The target is a DUF35 domain-containing protein from Sulfolobaceae.

Target sequence: MKLEEIYAKYDEIIRKDSSLPYVKCEDCNYTFFYARHFCPKCGSRNIEVLKSSGIGKVFSWTKIYRKGETWIYGIVELEEGFKVYCNFTEDVKIGDKVKVKVIRTDKYYSILASQI

Starting minibinder sequence: DFYYEFEERGPDIFFQIIIQMAREHGPEIAEFLLEPVDEFRQQGIFSEESIREFIRELQEIIDAN

Predicted structure:
Amino acid sequence: MKLEEIYAKYDEIIRKDSSLPYVKCEDCNYTFFYARHFCPKCGSRNIEVLKSSGIGKVFSWTKIYRKGETWIYGIVELEEGFKVYCNFTEDVKIGDKVKVKVIRTDKYYSILASQI
Amino acid sequence: DFYYEFEERGPDIFFQIIIQMAREHGPEIAEFLLEPVDEFRQQGIFSEESIREFIRELQEIIDAN
Repeated sequence: MKLEEIYAKYDEIIRKDSSLPYVKCEDCNYTFFYARHFCPKCGSRNIEVLKSSGIGKVFSWTKIYRKGETWIYGIVELEEGFKVYCNFTEDVKIGDKVKVKVIRTDKYYSILASQI
Repeated sequence: DFYYEFEERGPDIFFQIIIQMAREHGPEIAEFLLEPVDEFRQQGIFSEESIREFIRELQEIIDAN
């Protein structure tokens, strides 16, 4: 699978389902979000683009105070075994269970996590 | 992909957020945050100066522990 094909599948999953795409290596089962046409762990080209359940746990977080706004940003570890940076819609604690969704605009994605 | 959210805000704000998180949570978080640095370079929206400073600050947190 070429990198352009991976990006096209990512965009389809996000636009259609507002869901978090990821890649799984079919040879070593490593999962990753930052798209490559090969597994960064074992080098295999046998990779599959999948849709995450969006279920994960808060791995870390911080609060940012800028321009009269408060942002809650951090890292979620997905059930599928990979981590992503995302915004939290509310205050969180490490270990909290969350659901992740993705919104695409014309120029960027926004990855959002909410407690469940 | 994590830079997609911060294109509007700029790379400096994104890196400041990541450094702040690493300082709050310690070296294991800082080590994880260094993993995607080659991806940051390939995407071309971050200056080399910003990437070098990002790496330096994360490495200082790692080395301090």

All structures described here, and all gains, losses and ties in binding, are computed rather than measured.

## Design 1: H25K

The takeaway for H25K is that predicted binding deteriorates. In the starting design, our first incumbent, H25 in helix 2 hydrogen-bonds to the backbone of target W61. The lysine variant cannot be placed reliably on the target, so its contacts are unknown; a long, charged side chain may suit this site poorly.

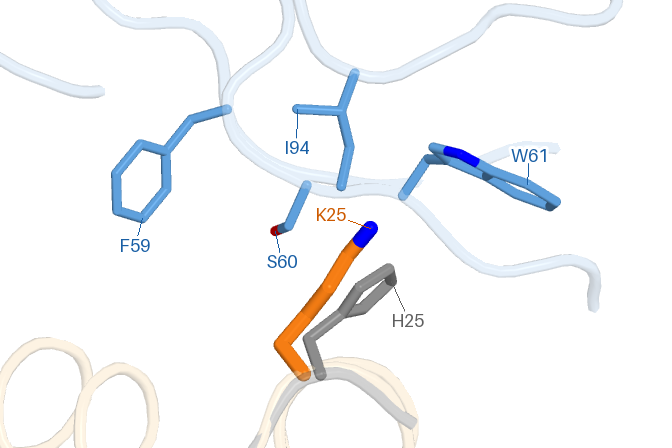
H25K laid onto the earlier pose near target F59, S60, W61 and I94, with the old side chain gray, the new one orange and target residues blue. Each close-up shows one of several predicted models, with close polar atoms joined by dashes; the text goes by what most predictions agree on, which may be fewer bonds.

## Design 2: F32L

The F32L variant is predicted to bind as well as the incumbent. In helix 3, F32 rests against target I75 and K83. Leucine keeps K83 and trades I75 for F59, suggesting that another hydrophobic side chain can serve here. A tie does not replace the incumbent, so F32 stays.

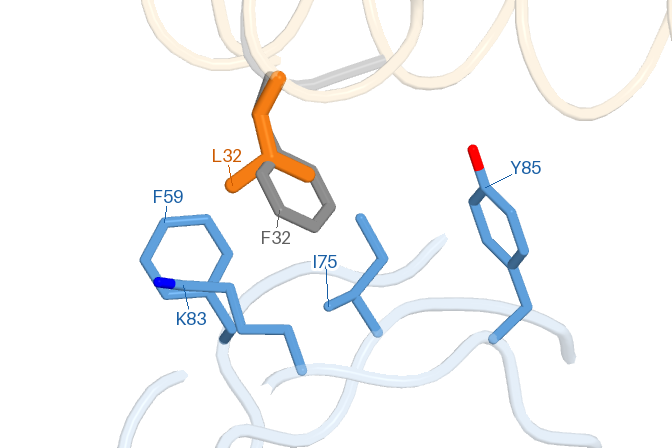
F32L beside target F59, I75, K83 and Y85.

## Design 3: H25R

H25R renders the binder less potent in the prediction. Like lysine, arginine yields no trustworthy bound structure. Both may be poor replacements for a compact ring that hydrogen-bonds to the backbone of target W61.

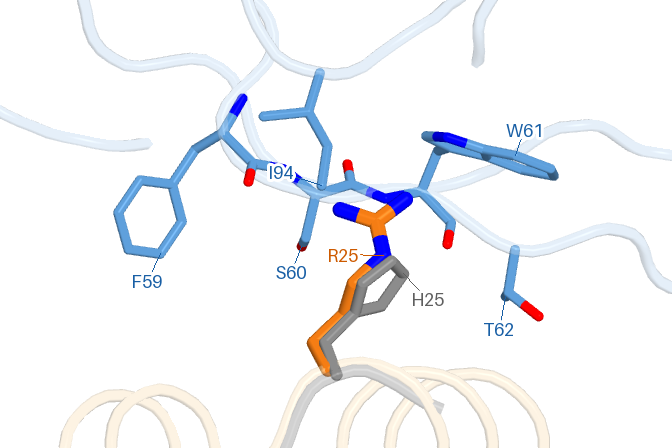
H25R laid onto the earlier pose near target S60, W61, T62 and I94.

## Design 4: E7I

E7I: no change in predicted binding. E7 in helix 1 only grazes target K107 and Y108, and isoleucine finds no lasting partner. Helix 3 gains contacts with target Y85 and R36, while binder E5 loses its backbone hydrogen bond to target Y109. The incumbent stands.

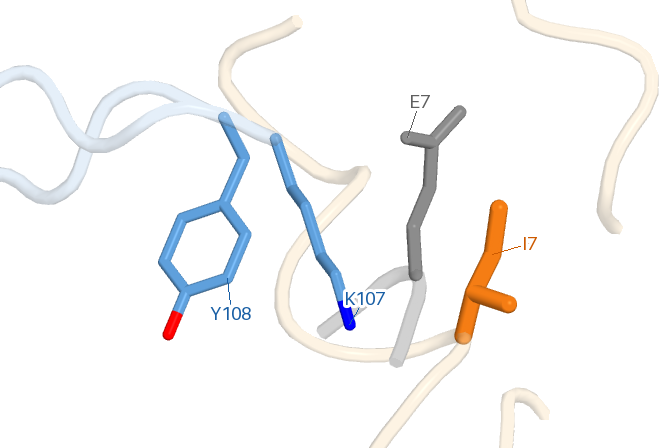
E7I beside target K107 and Y108.

## Design 5: F2M

The F2M form is expected to grip the target just as tightly. F2, in the N-terminal loop, brushes target F33; methionine lies against target R104 and Y109 in a shifted pose. Binder I13 and I17 lose contact with target R66 and W71, respectively, perhaps cancelling any gain. F2 is retained.

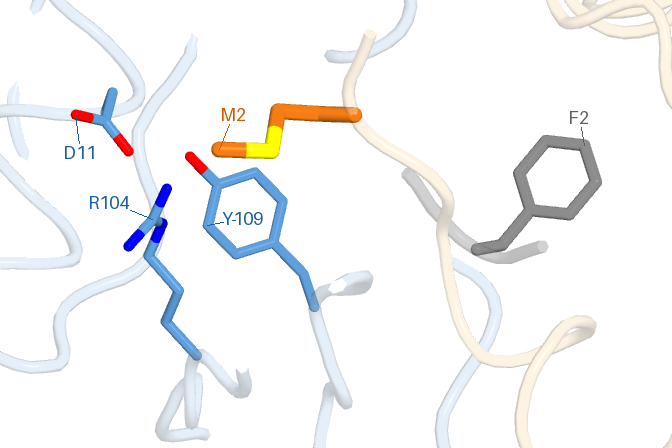
F2M near target D11, R104 and Y109, with the old binder laid onto the new pose.

## Design 6: E5I

Here's what E5I does: it leaves computed affinity unchanged. E5 in helix 1 hydrogen-bonds to target N87, pairs backbones with Y109 and touches S110. Isoleucine merely skims target Y73 and Y109. The contacts do not explain why this loss is tolerated, and the incumbent keeps E5.

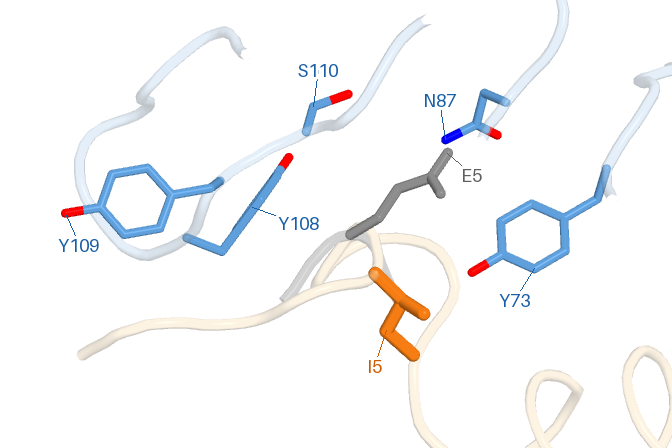
E5I among target Y73, N87, Y109 and S110.

## Design 7: L33A

The takeaway for L33A is that predicted binding improves greatly. L33 in helix 3 presses against target Y85. Alanine hardly reaches that ring, but neighboring binder F32 now packs against it, while binder E5 loses its backbone bond to target Y109. Leucine may have crowded the site, so that a smaller side chain lets the helix settle. This design becomes the incumbent.

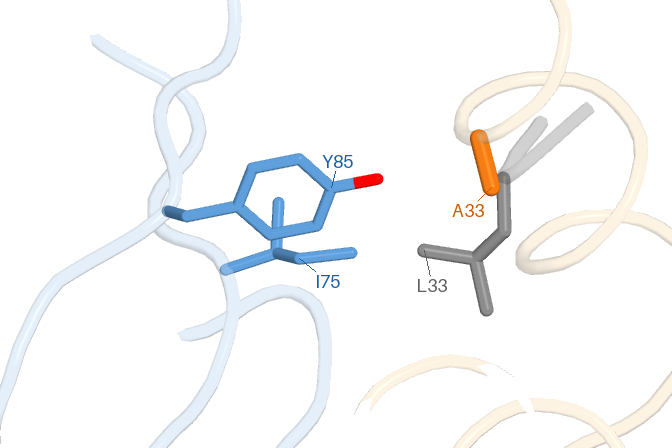
L33A beside target I75 and Y85.

## Design 8: Y3Q

The Y3Q variant is predicted to be a worse binder than the new incumbent. Both side chains at this loop position contact target Y108. The variant also adds a backbone hydrogen bond to target Y109 and a bond from binder E5 to target S110. These apparently cannot make up for losing an aromatic ring against Y108.

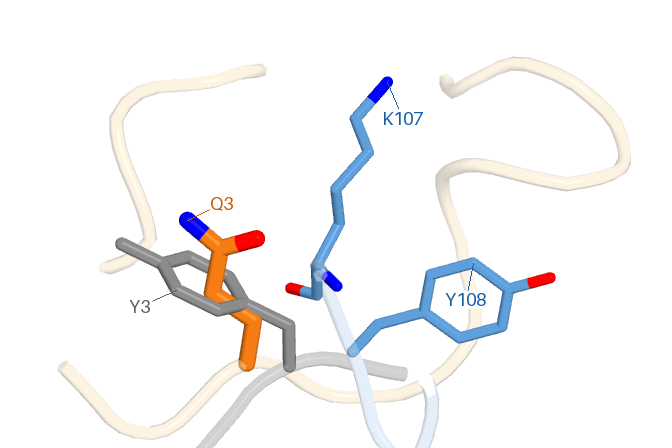
Y3Q beside target K107 and Y108.

## Design 9: F2I

F2I makes the binder less potent in the model. In the current incumbent, F2 nestles among target Y7, Y10, I14 and Y109. Isoleucine reaches only Y10 and Y109, and binder M21 loses contact with target Y85. The smaller, branched side chain probably underfills this hydrophobic site.

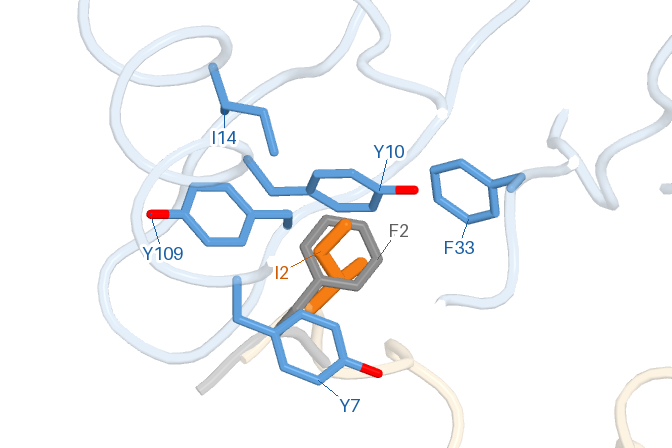
F2I among target Y7, Y10, I14 and Y109.

## Design 10: I13D

I13D: no change in expected binding. I13, in the loop before helix 2, leans on target R66, and aspartate forms a salt bridge with it instead. Binder M21 loses its contact with target Y85. Pairing charges carries a cost in shed water, which may explain the tie. I13 stays.

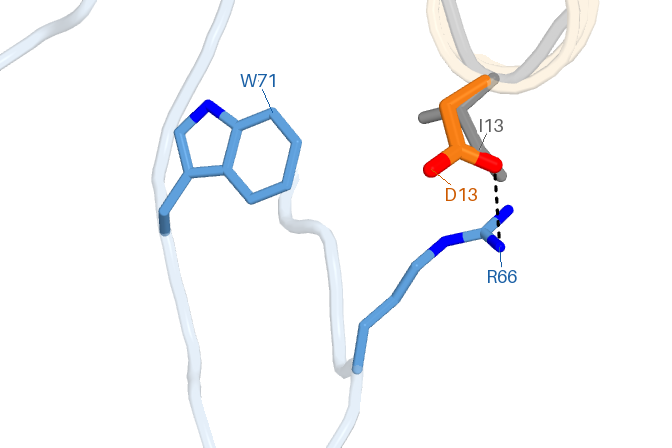
I13D beside target R66 and W71.

## Design 11: E7Y

The E7Y form is predicted to grip the target more tightly. E7 has no stable partner in the incumbent, whereas tyrosine packs against target Y108. Binder F6 and H25 also gain packing with target Y34 and W61, respectively. Since isoleucine was neutral in the starting design, the ring's reach may matter more than hydrophobicity alone. E7Y joins L33A in the incumbent.

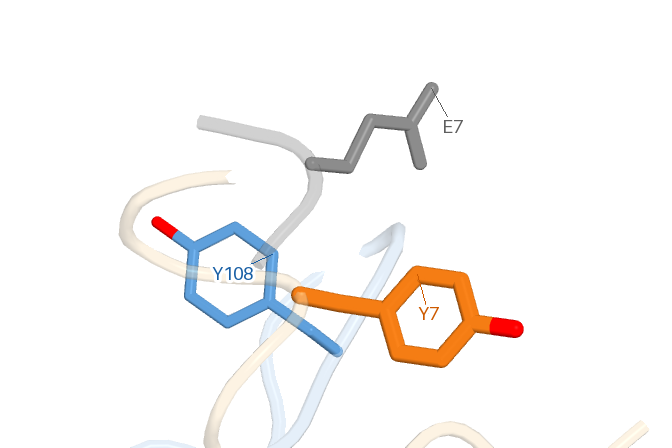
E7Y beside target Y108, with the old binder laid onto the new pose.

## Design 12: E5L

Here's what E5L does: it lowers predicted affinity. E5 now hydrogen-bonds to target Y34 and packs against Y34, Y85 and I111. Leucine touches target Y108 instead. Binder F6 and E8 gain contacts, but binder Y3 loses target Y108 and Y109, and binder Y4 loses target F33. E5 had different partners when isoleucine was tolerated, so its value may depend on the surrounding design.

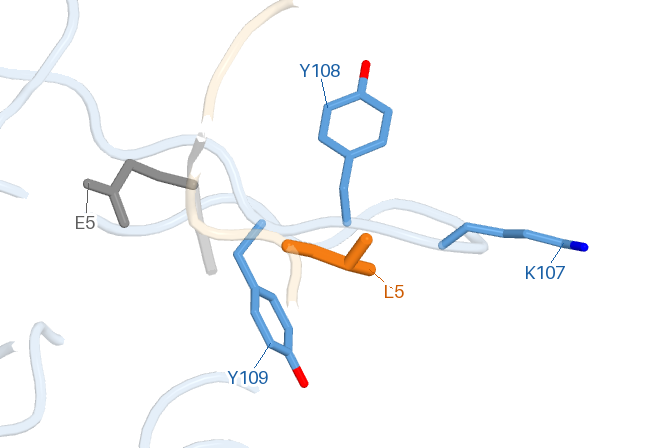
E5L near target K107, Y108 and Y109, with the old binder laid onto the new pose.

## Design 13: I17F

The takeaway for I17F is that modelled binding deteriorates. I17 in helix 2 fits against target I64, W71 and Y73. Phenylalanine keeps these and adds T62, but binder E5, F6 and H25 lose packing elsewhere. The extra bulk plausibly disturbs how the rest of the binder sits.

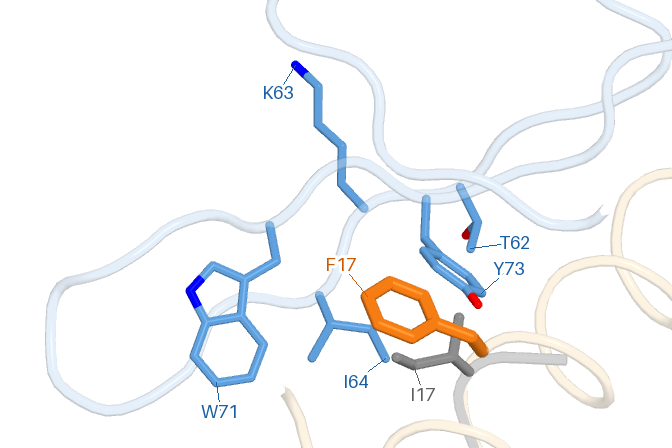
I17F among target T62, I64, W71 and Y73.

## Design 14: Y4F

The Y4F variant is predicted to bind far worse than the incumbent. Loop residue Y4 contacts target Y7, F33 and Y34 and hydrogen-bonds to the backbone of A35. Phenylalanine loses that bond and lies against target F33, Y109 and I111. Binder F2 loses target Y10, and binder F6 and F40 lose target Y34, with F40 moving to Y85. The hydroxyl likely anchors the ring and its surroundings.

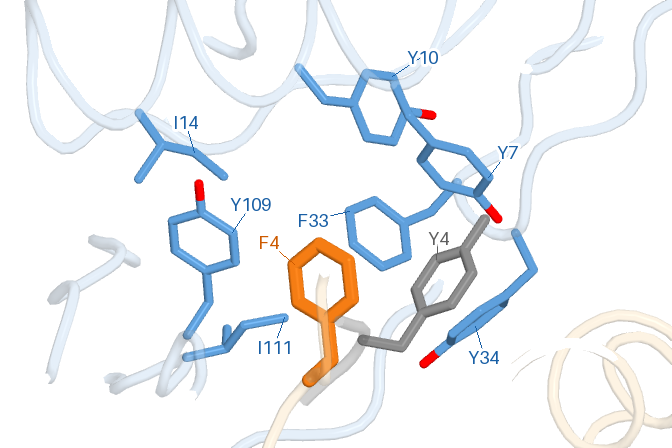
Y4F among target Y7, F33, Y34, Y109 and I111.

## Design 15: H25Q

H25Q is expected to render the binder less potent. Glutamine preserves the hydrogen bond to the backbone of target W61, but packs against S60 in place of W61 and I94. Among other shifts, binder Y3 loses its backbone bond to target Y109. Taken with lysine and arginine, this suggests that the site rewards histidine's ring as well as its hydrogen bond.

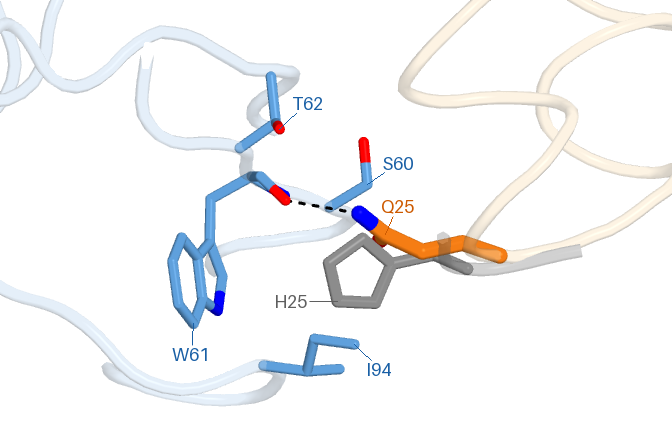
H25Q beside target S60, W61, T62 and I94.

## Design 16: P36N

P36N: a better binder, by prediction. Both residues contact target Y34 from helix 3, and binder D38 loses a salt bridge to target R36, so the contacts do not explain the gain. Removing proline, whose backbone cannot donate a hydrogen bond, may relieve strain in the helix. The substitution is kept.

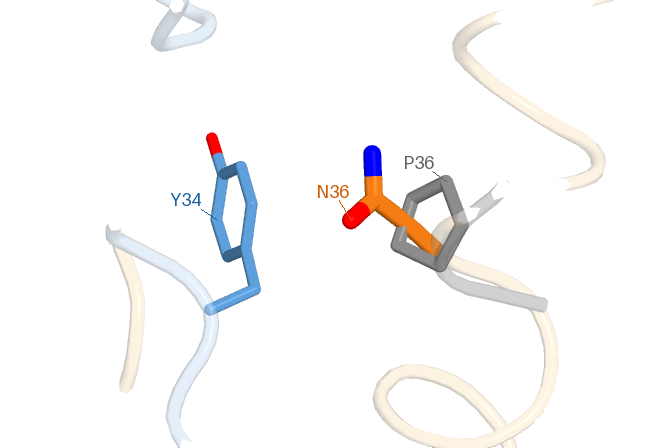
P36N beside target Y34.

## What this target wants

The best design overall carries E7Y, L33A and P36N, and is predicted to bind far better than the start.

Final sequence: DFYYEFYERGPDIFFQIIIQMAREHGPEIAEFALENVDEFRQQGIFSEESIREFIRELQEIIDAN

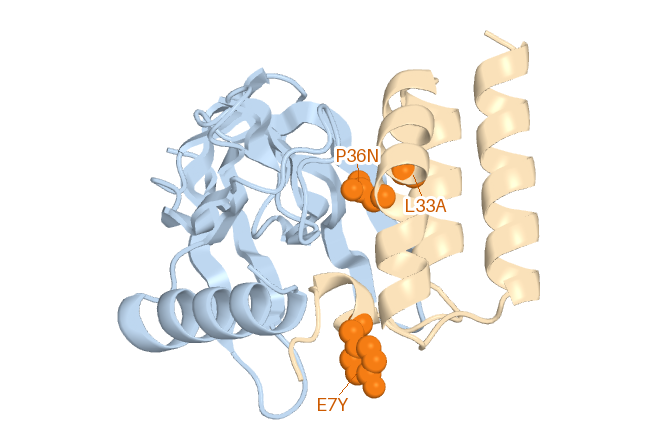
The final complex, with the target pale blue, the binder pale orange and the side chains from E7Y, L33A and P36N as orange spheres.

The predictions favor an aromatic N-terminus on the binder: F2 among target Y7, Y10, I14 and Y109, tyrosines at binder positions 3 and 7 against target Y108, and especially Y4, with its hydroxyl available to the target backbone.

In helix 2, they favor a medium-sized hydrophobic residue at position 17 and histidine at 25, against target W61. Binder M21 packs along target S60 to T62, and binder Q20 and E24 hydrogen-bond to T62, though these positions were not varied. In helix 3, they favor a hydrophobic residue at 32, a small one at 33 beside target Y85, and asparagine over proline at 36.

They argue against removing the rings at binder positions 2 and 3 or the hydroxyl at 4, and against leucine at 5, phenylalanine at 17, and lysine, arginine or glutamine at 25.